Designing a minibinder against Mini-ribonuclease 3

Mini-ribonuclease 3 is a bacterial enzyme that processes ribosomal RNA. The site considered here is a mostly helical surface with hydrophobic side chains, charged residues and adjoining loops.

Target sequence: MDLHELDLILGGEGEVDPKEISPLGLAYIGDAVYEMFVRLTVLTDGNAPVNRLHKKAKDLVNAKAQAQMYFRIAEELTEEEASVFRRGRNAKSFTTPKNADLMDYRHATGLEALFGYLYLKGEKQRAISLFSLGMADIIKK

Starting binder, 91 residues: SEEERRRAEFERQFRELEAELDREIAEGREEGESPLLRRFAEFLRRALDVMRRKARRAPLSGEYGRLLKDEFDKLRELMRELAEERRAARQ

This is the structural model for those sequences.
Amino acid sequence: MDLHELDLILGGEGEVDPKEISPLGLAYIGDAVYEMFVRLTVLTDGNAPVNRLHKKAKDLVNAKAQAQMYFRIAEELTEEEASVFRRGRNAKSFTTPKNADLMDYRHATGLEALFGYLYLKGEKQRAISLFSLGMADIIKK
Amino acid sequence: SEEERRRAEFERQFRELEAELDREIAEGREEGESPLLRRFAEFLRRALDVMRRKARRAPLSGEYGRLLKDEFDKLRELMRELAEERRAARQ
């Protein structure tokens, strides 16, 4: 995994206090952050990992995959991070995707809120570390 | 050659997306957009720059070029979402 590119896309700290952003607002930006992390990971140099992960990019960003990602990293979360995840997971939604399990959808929303939080807080190394941990068995460095 | 054609197409698409994103950022600043939307736009701008760098890592005439095109298409989709959220915020 080329972690340098993930670091570049995160940039520096912003002016936003993520503790003041609603859980769904955090998930909104976290959806983009997480998806680009996955997609940049499958765009390595021209070596074998690109071919193996190319067809899996969509399989890595769906609600089920994101729920599974959460369970792979859950025990490594700090109290603050776990609280952010739970706020996103418990945020009210009146609709669910047609073909997604409700619990998978809620866990995916919680995961997205977590990554949105880390991005807005400027916790670049932490976001990369958690992402790398949850992807380790899939990418196989 | 096909590689030259693919690189020319990539540069054209990059310039178009860059210009569109720069316009969205400028419009947001003029309209006093929310800090959240500003951070979203900044994220997209950096993602675009990273994609330009990745285009130099391998030939675009093969599988890598198709992957990179998919990434451009996704980034373009995210920019449409930014524009939509900005219009909704004005209301």

The binder meets the site with its second and third helices. All structures and binding changes described here are a computational model's predictions, not experimental observations. Each trial edits the incumbent, the best binder so far.

1. What does F40Y do in helix 2, where the phenylalanine rests on target Y28, I29 and A32? Predicted affinity rises, and the edit is kept. Tyrosine touches the same residues, so the contacts alone do not explain the gain.

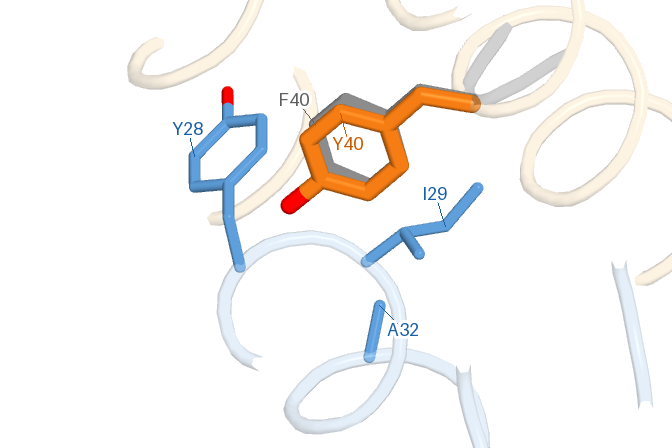
F40Y beside target Y28, I29 and A32, with the old side chain gray, the new one orange and target residues blue. Only one of the repeated predictions is pictured each time, with dashes for its possible hydrogen bonds; the text goes by what most predictions agree on, which may be fewer bonds.

2. How do K54Y and L68F fare together? In helix 2, K54 lies against target L40 and L43, forms a salt bridge with E5 and hydrogen-bonds to the L43 backbone; L68, in helix 3, also touches target L43. Predicted affinity falls sharply, and both edits are dropped. No reliable pose emerges, possibly because the lysine's polar bonds are lost, though either edit could contribute.

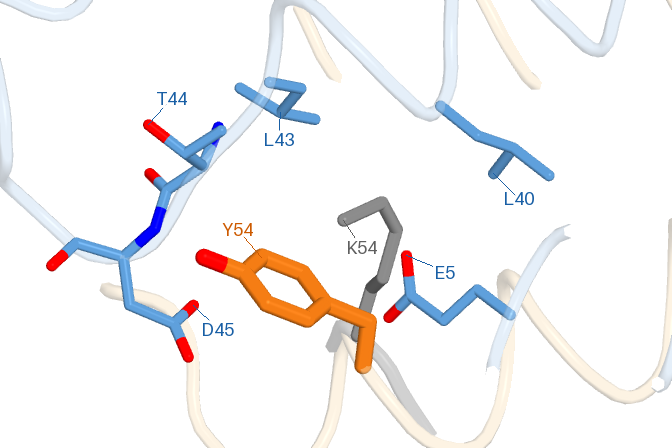
K54Y overlaid on the incumbent's pose, near target E5, L40 and L43.

3. What follows from P35A and E71W? P35 in helix 2 touches target V16, and E71 in helix 3 touches target R39. Predicted affinity rises greatly, and both edits join the incumbent. A35 only grazes V16, while W71 spreads across target M36, R39, L40 and L43, although binder V50 loses L40. The indole's hydrophobic coverage is a plausible cause, but this trial cannot separate the edits.

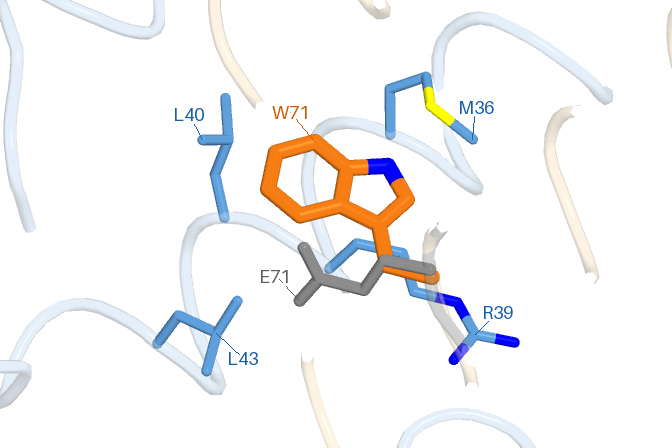
E71W with target M36, R39, L40 and L43.

4. What happens with L78E, at a helix 3 leucine that contacts target A32? Predicted affinity falls steeply, so leucine stays. Glutamate scarcely reaches target A32 and E35, and contacts elsewhere with target G14, E5 and L43 disappear. A negative charge probably sits poorly between an alanine and another glutamate.

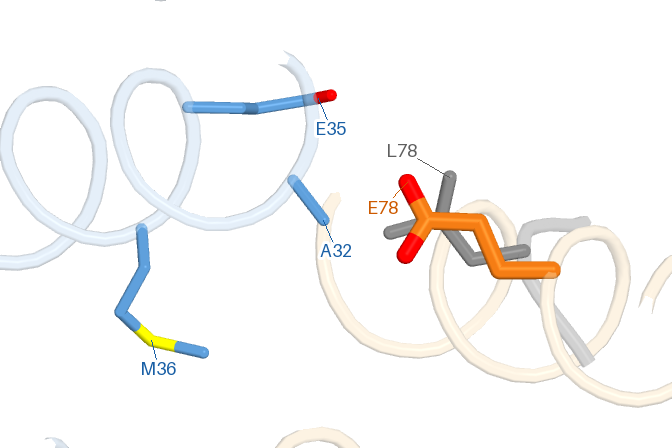
L78E near target A32, E35 and M36.

5. How does L78F affect that same contact with target A32? Predicted affinity holds about level, and the incumbent stands. The ring reaches target D31, A32, E35 and M36, but binder Y64 loses target G46 and binder L68 loses target L43. The gains and losses may cancel.

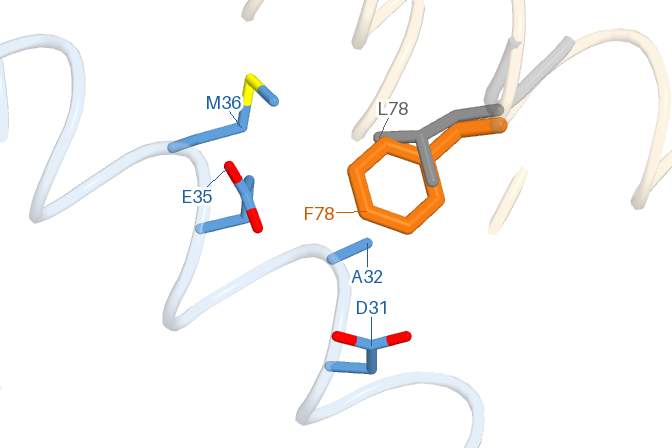
L78F among target D31, A32, E35 and M36.

6. What comes of D70K, in a helix 3 residue that only brushes target R39? Predicted affinity falls heavily, and the edit is discarded. The binder cannot be placed with confidence. Reversing the charge beside the target's arginine may introduce repulsion.

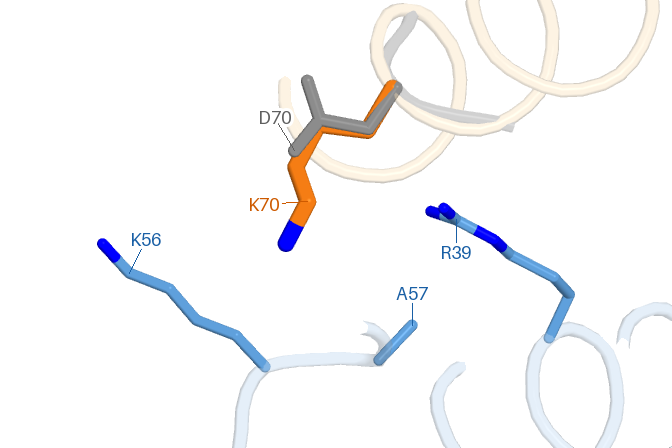
D70K overlaid on the incumbent's pose, near target R39, K56 and A57.

7. What do F43Y and K54H do in helix 2? F43 nestles among target I9, A32, V33, M36 and Y119, while K54 bonds to target E5 and the L43 backbone. There is a large fall in predicted affinity, and neither edit is kept. The pose is uncertain. Burying a hydroxyl and shortening the lysine's reach could each be costly.

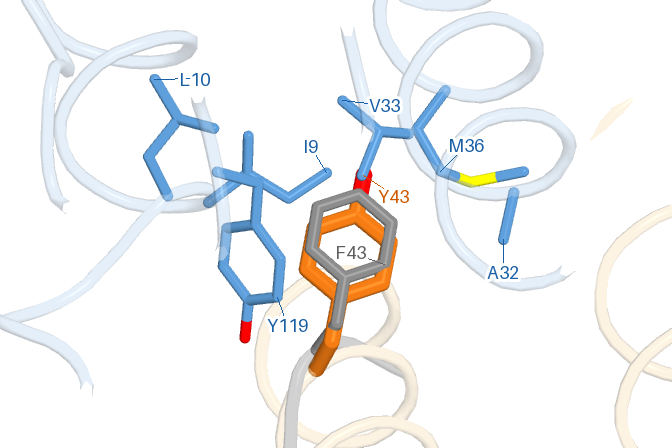
F43Y overlaid on the incumbent's pose, among target I9, V33, M36 and Y119.

8. How does R46V fare? This helix 2 arginine touches target I9 and G11 and hydrogen-bonds to Y119 and the backbones of I9 and L10. Predicted affinity falls sharply, so arginine remains. The binder adopts another pose, with V46 against target R39. The arginine's hydrogen bonds, which valine's side chain cannot make, probably help set the orientation.

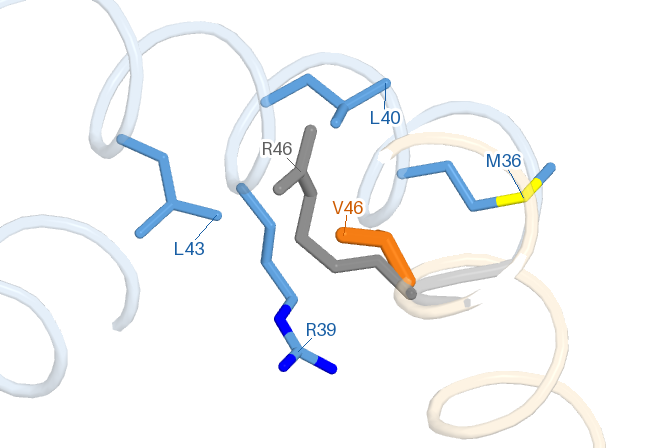
R46V near target M36, R39, L40 and L43, with the old binder overlaid on the variant's pose.

9. What about R53I, where a helix 2 arginine skims target H4 and L8? Predicted affinity barely moves, and the edit is not adopted. Isoleucine just brushes target E5. Binder R46 gains packing against target L10 and binder R57 a salt bridge to target E5, while binder Y64 loses target G46. Position 53 appears peripheral.

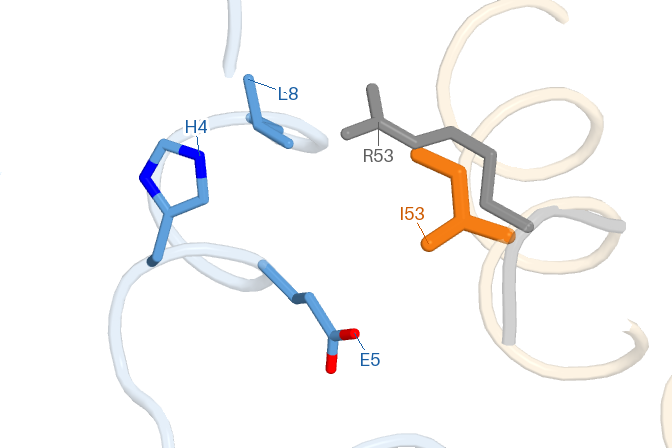
R53I beside target H4, E5 and L8.

10. What results from F43R and L68E? F43 occupies the pocket around target I9, V33 and M36, and L68 meets target L43. Predicted affinity falls far below the incumbent's, which stays in place. No dependable pose is found, plausibly because both edits put charges against hydrophobic surface.

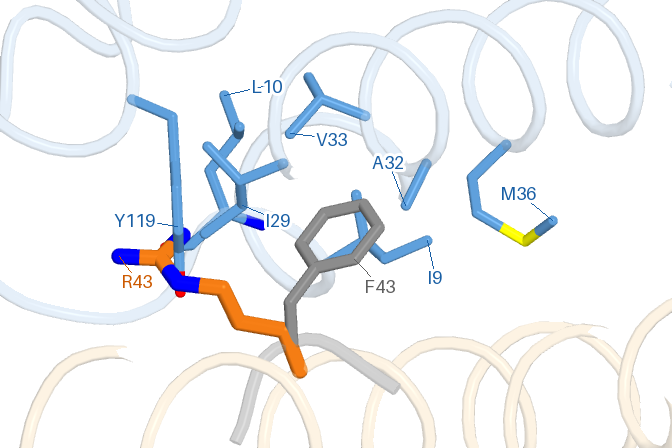
F43R overlaid on the incumbent's pose, among target I9, V33, M36 and Y119.

11. How do L36G and L67I play out? L36 in helix 2 covers target G25 and I29; L67 in helix 3 covers target V42 and L43. Predicted affinity falls steeply, and the pair is rejected. The binder's placement is unclear. Glycine removes a side chain and may loosen the helix, while isoleucine's branching may alter the fit.

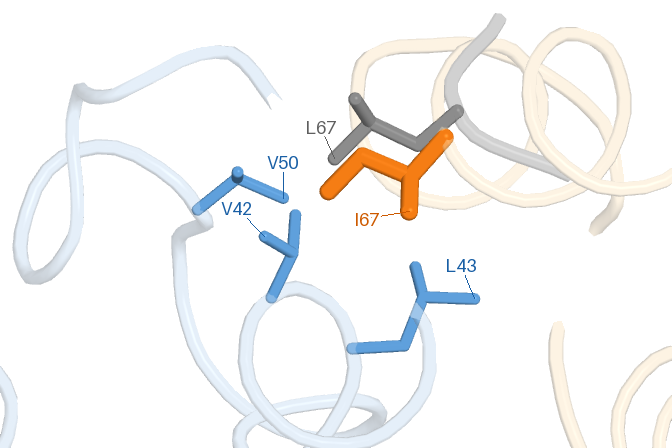
L67I overlaid on the incumbent's pose, near target V42, L43 and V50.

12. What is the effect of R46L with Y64G? R46 hydrogen-bonds to target I9, L10 and Y119, and Y64 in helix 3 leans on target L43 and G46. Predicted affinity falls by a wide margin, leaving the incumbent unchanged. No trustworthy pose appears. Losing the arginine fits trial 8 as an explanation, though removing the tyrosine ring may also matter.

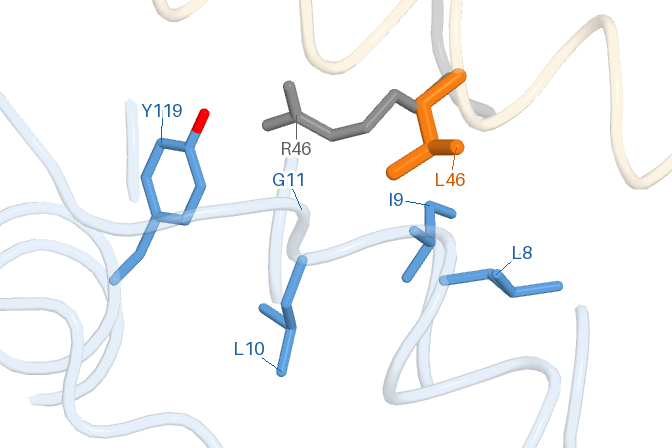
R46L overlaid on the incumbent's pose, near target I9, L10, G11 and Y119.

13. What does L68F do alone, where the leucine touches target L43? Predicted affinity falls, and leucine is retained. The ring still meets L43, but binder L75 loses target M36, suggesting that the extra bulk disturbs nearby packing.

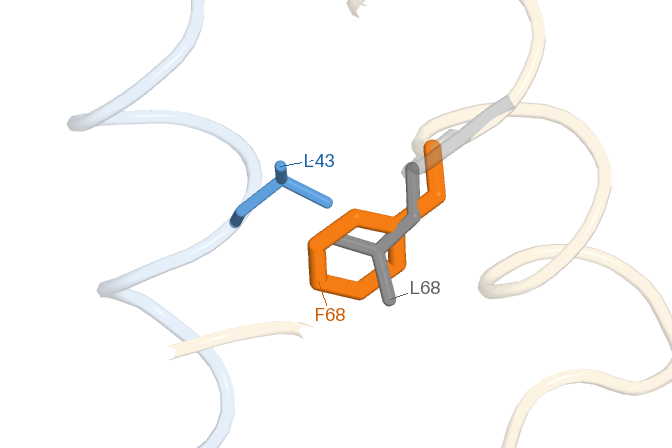
L68F beside target L43.

14. What if Y40F and W71E restore two starting residues? Y40 contacts target Y28, I29 and A32, and W71 spans target M36, R39, L40 and L43. Predicted affinity falls greatly, so Y40 and W71 stay. F40 keeps the same partners, but E71 reaches only target R39, and binder L75 loses target M36. Salt bridges from binder E71 to target R39 and binder K74 to target E35 apparently cannot compensate, nor can binder V50 regaining target L40. This supports the two aromatic edits as a pair.

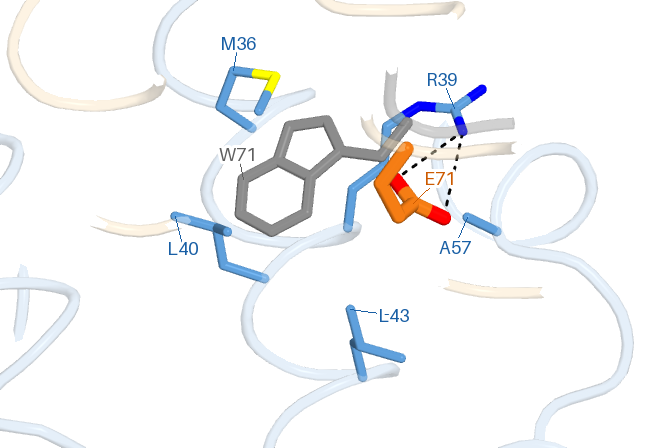
W71E with target M36, R39, L40 and L43.

15. How does F43Y fare alongside E85K? F43 sits among target I9, A32, V33, M36 and Y119, and E85 in helix 3 touches target Y28. A large fall in predicted affinity rules out the pair. The model settles on no firm pose. F43Y is shared with trial 7, which casts suspicion on its hydroxyl without isolating it.

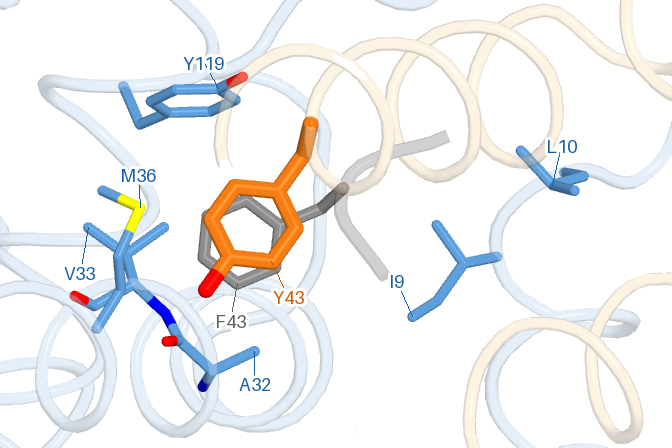
F43Y overlaid on the incumbent's pose, near target I9, A32, M36 and Y119.

16. What does P59N change, in a binder loop position with no lasting target contact? Predicted affinity is essentially unchanged, and proline stays. Asparagine finds no steady partner either, which probably explains the indifference.

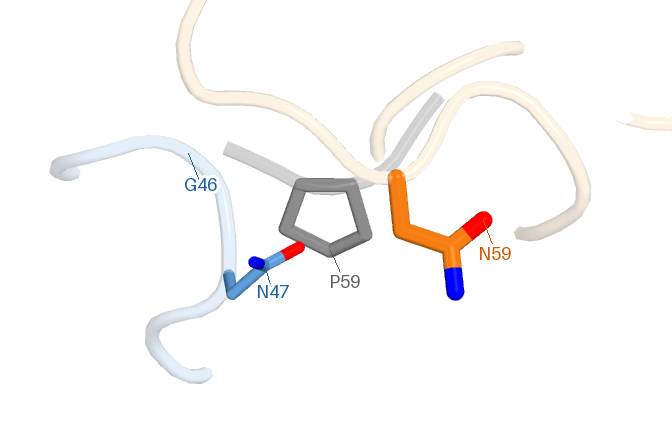
P59N with target G46 and N47.

The best design carries P35A, F40Y and E71W, with a confidently modelled interface and predicted affinity far above the start's.

Its sequence: SEEERRRAEFERQFRELEAELDREIAEGREEGESALLRRYAEFLRRALDVMRRKARRAPLSGEYGRLLKDWFDKLRELMRELAEERRAARQ

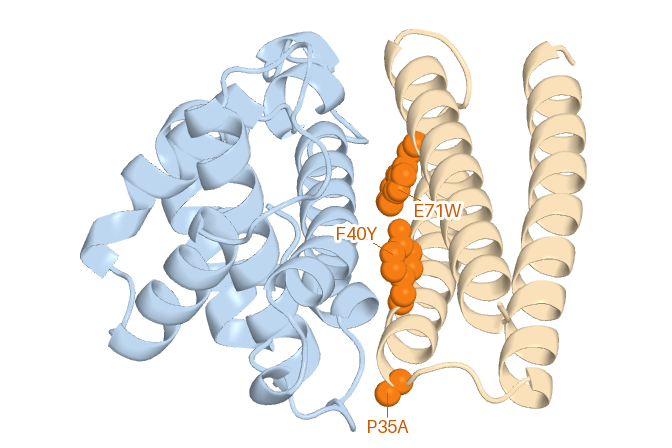
The final complex, with the target pale blue, the binder pale orange and the side chains from P35A, F40Y and E71W as orange spheres.

The predictions favor a hydrophobic center bordered by polar anchors. On binder helix 2, that means tyrosine at 40 against target Y28 and I29, phenylalanine at 43 in the pocket by target V33, and leucine at 36 over target G25. Long, basic side chains supply the anchors: R46 bonds to the backbone of target I9 and L10, and K54 pairs with target E5. Evidence for positions 36, 43 and 54 comes only from paired edits.

On helix 3, the predictions favor tryptophan at 71 across target M36, R39, L40 and L43, leucine at 68, and a nonpolar residue at 78. Binder positions 53 and 59 tolerate the substitutions tried. The changes to avoid are lysine at 70, glutamate at 78, phenylalanine at 68, an aliphatic replacement for R46 and, probably, added polarity at 43.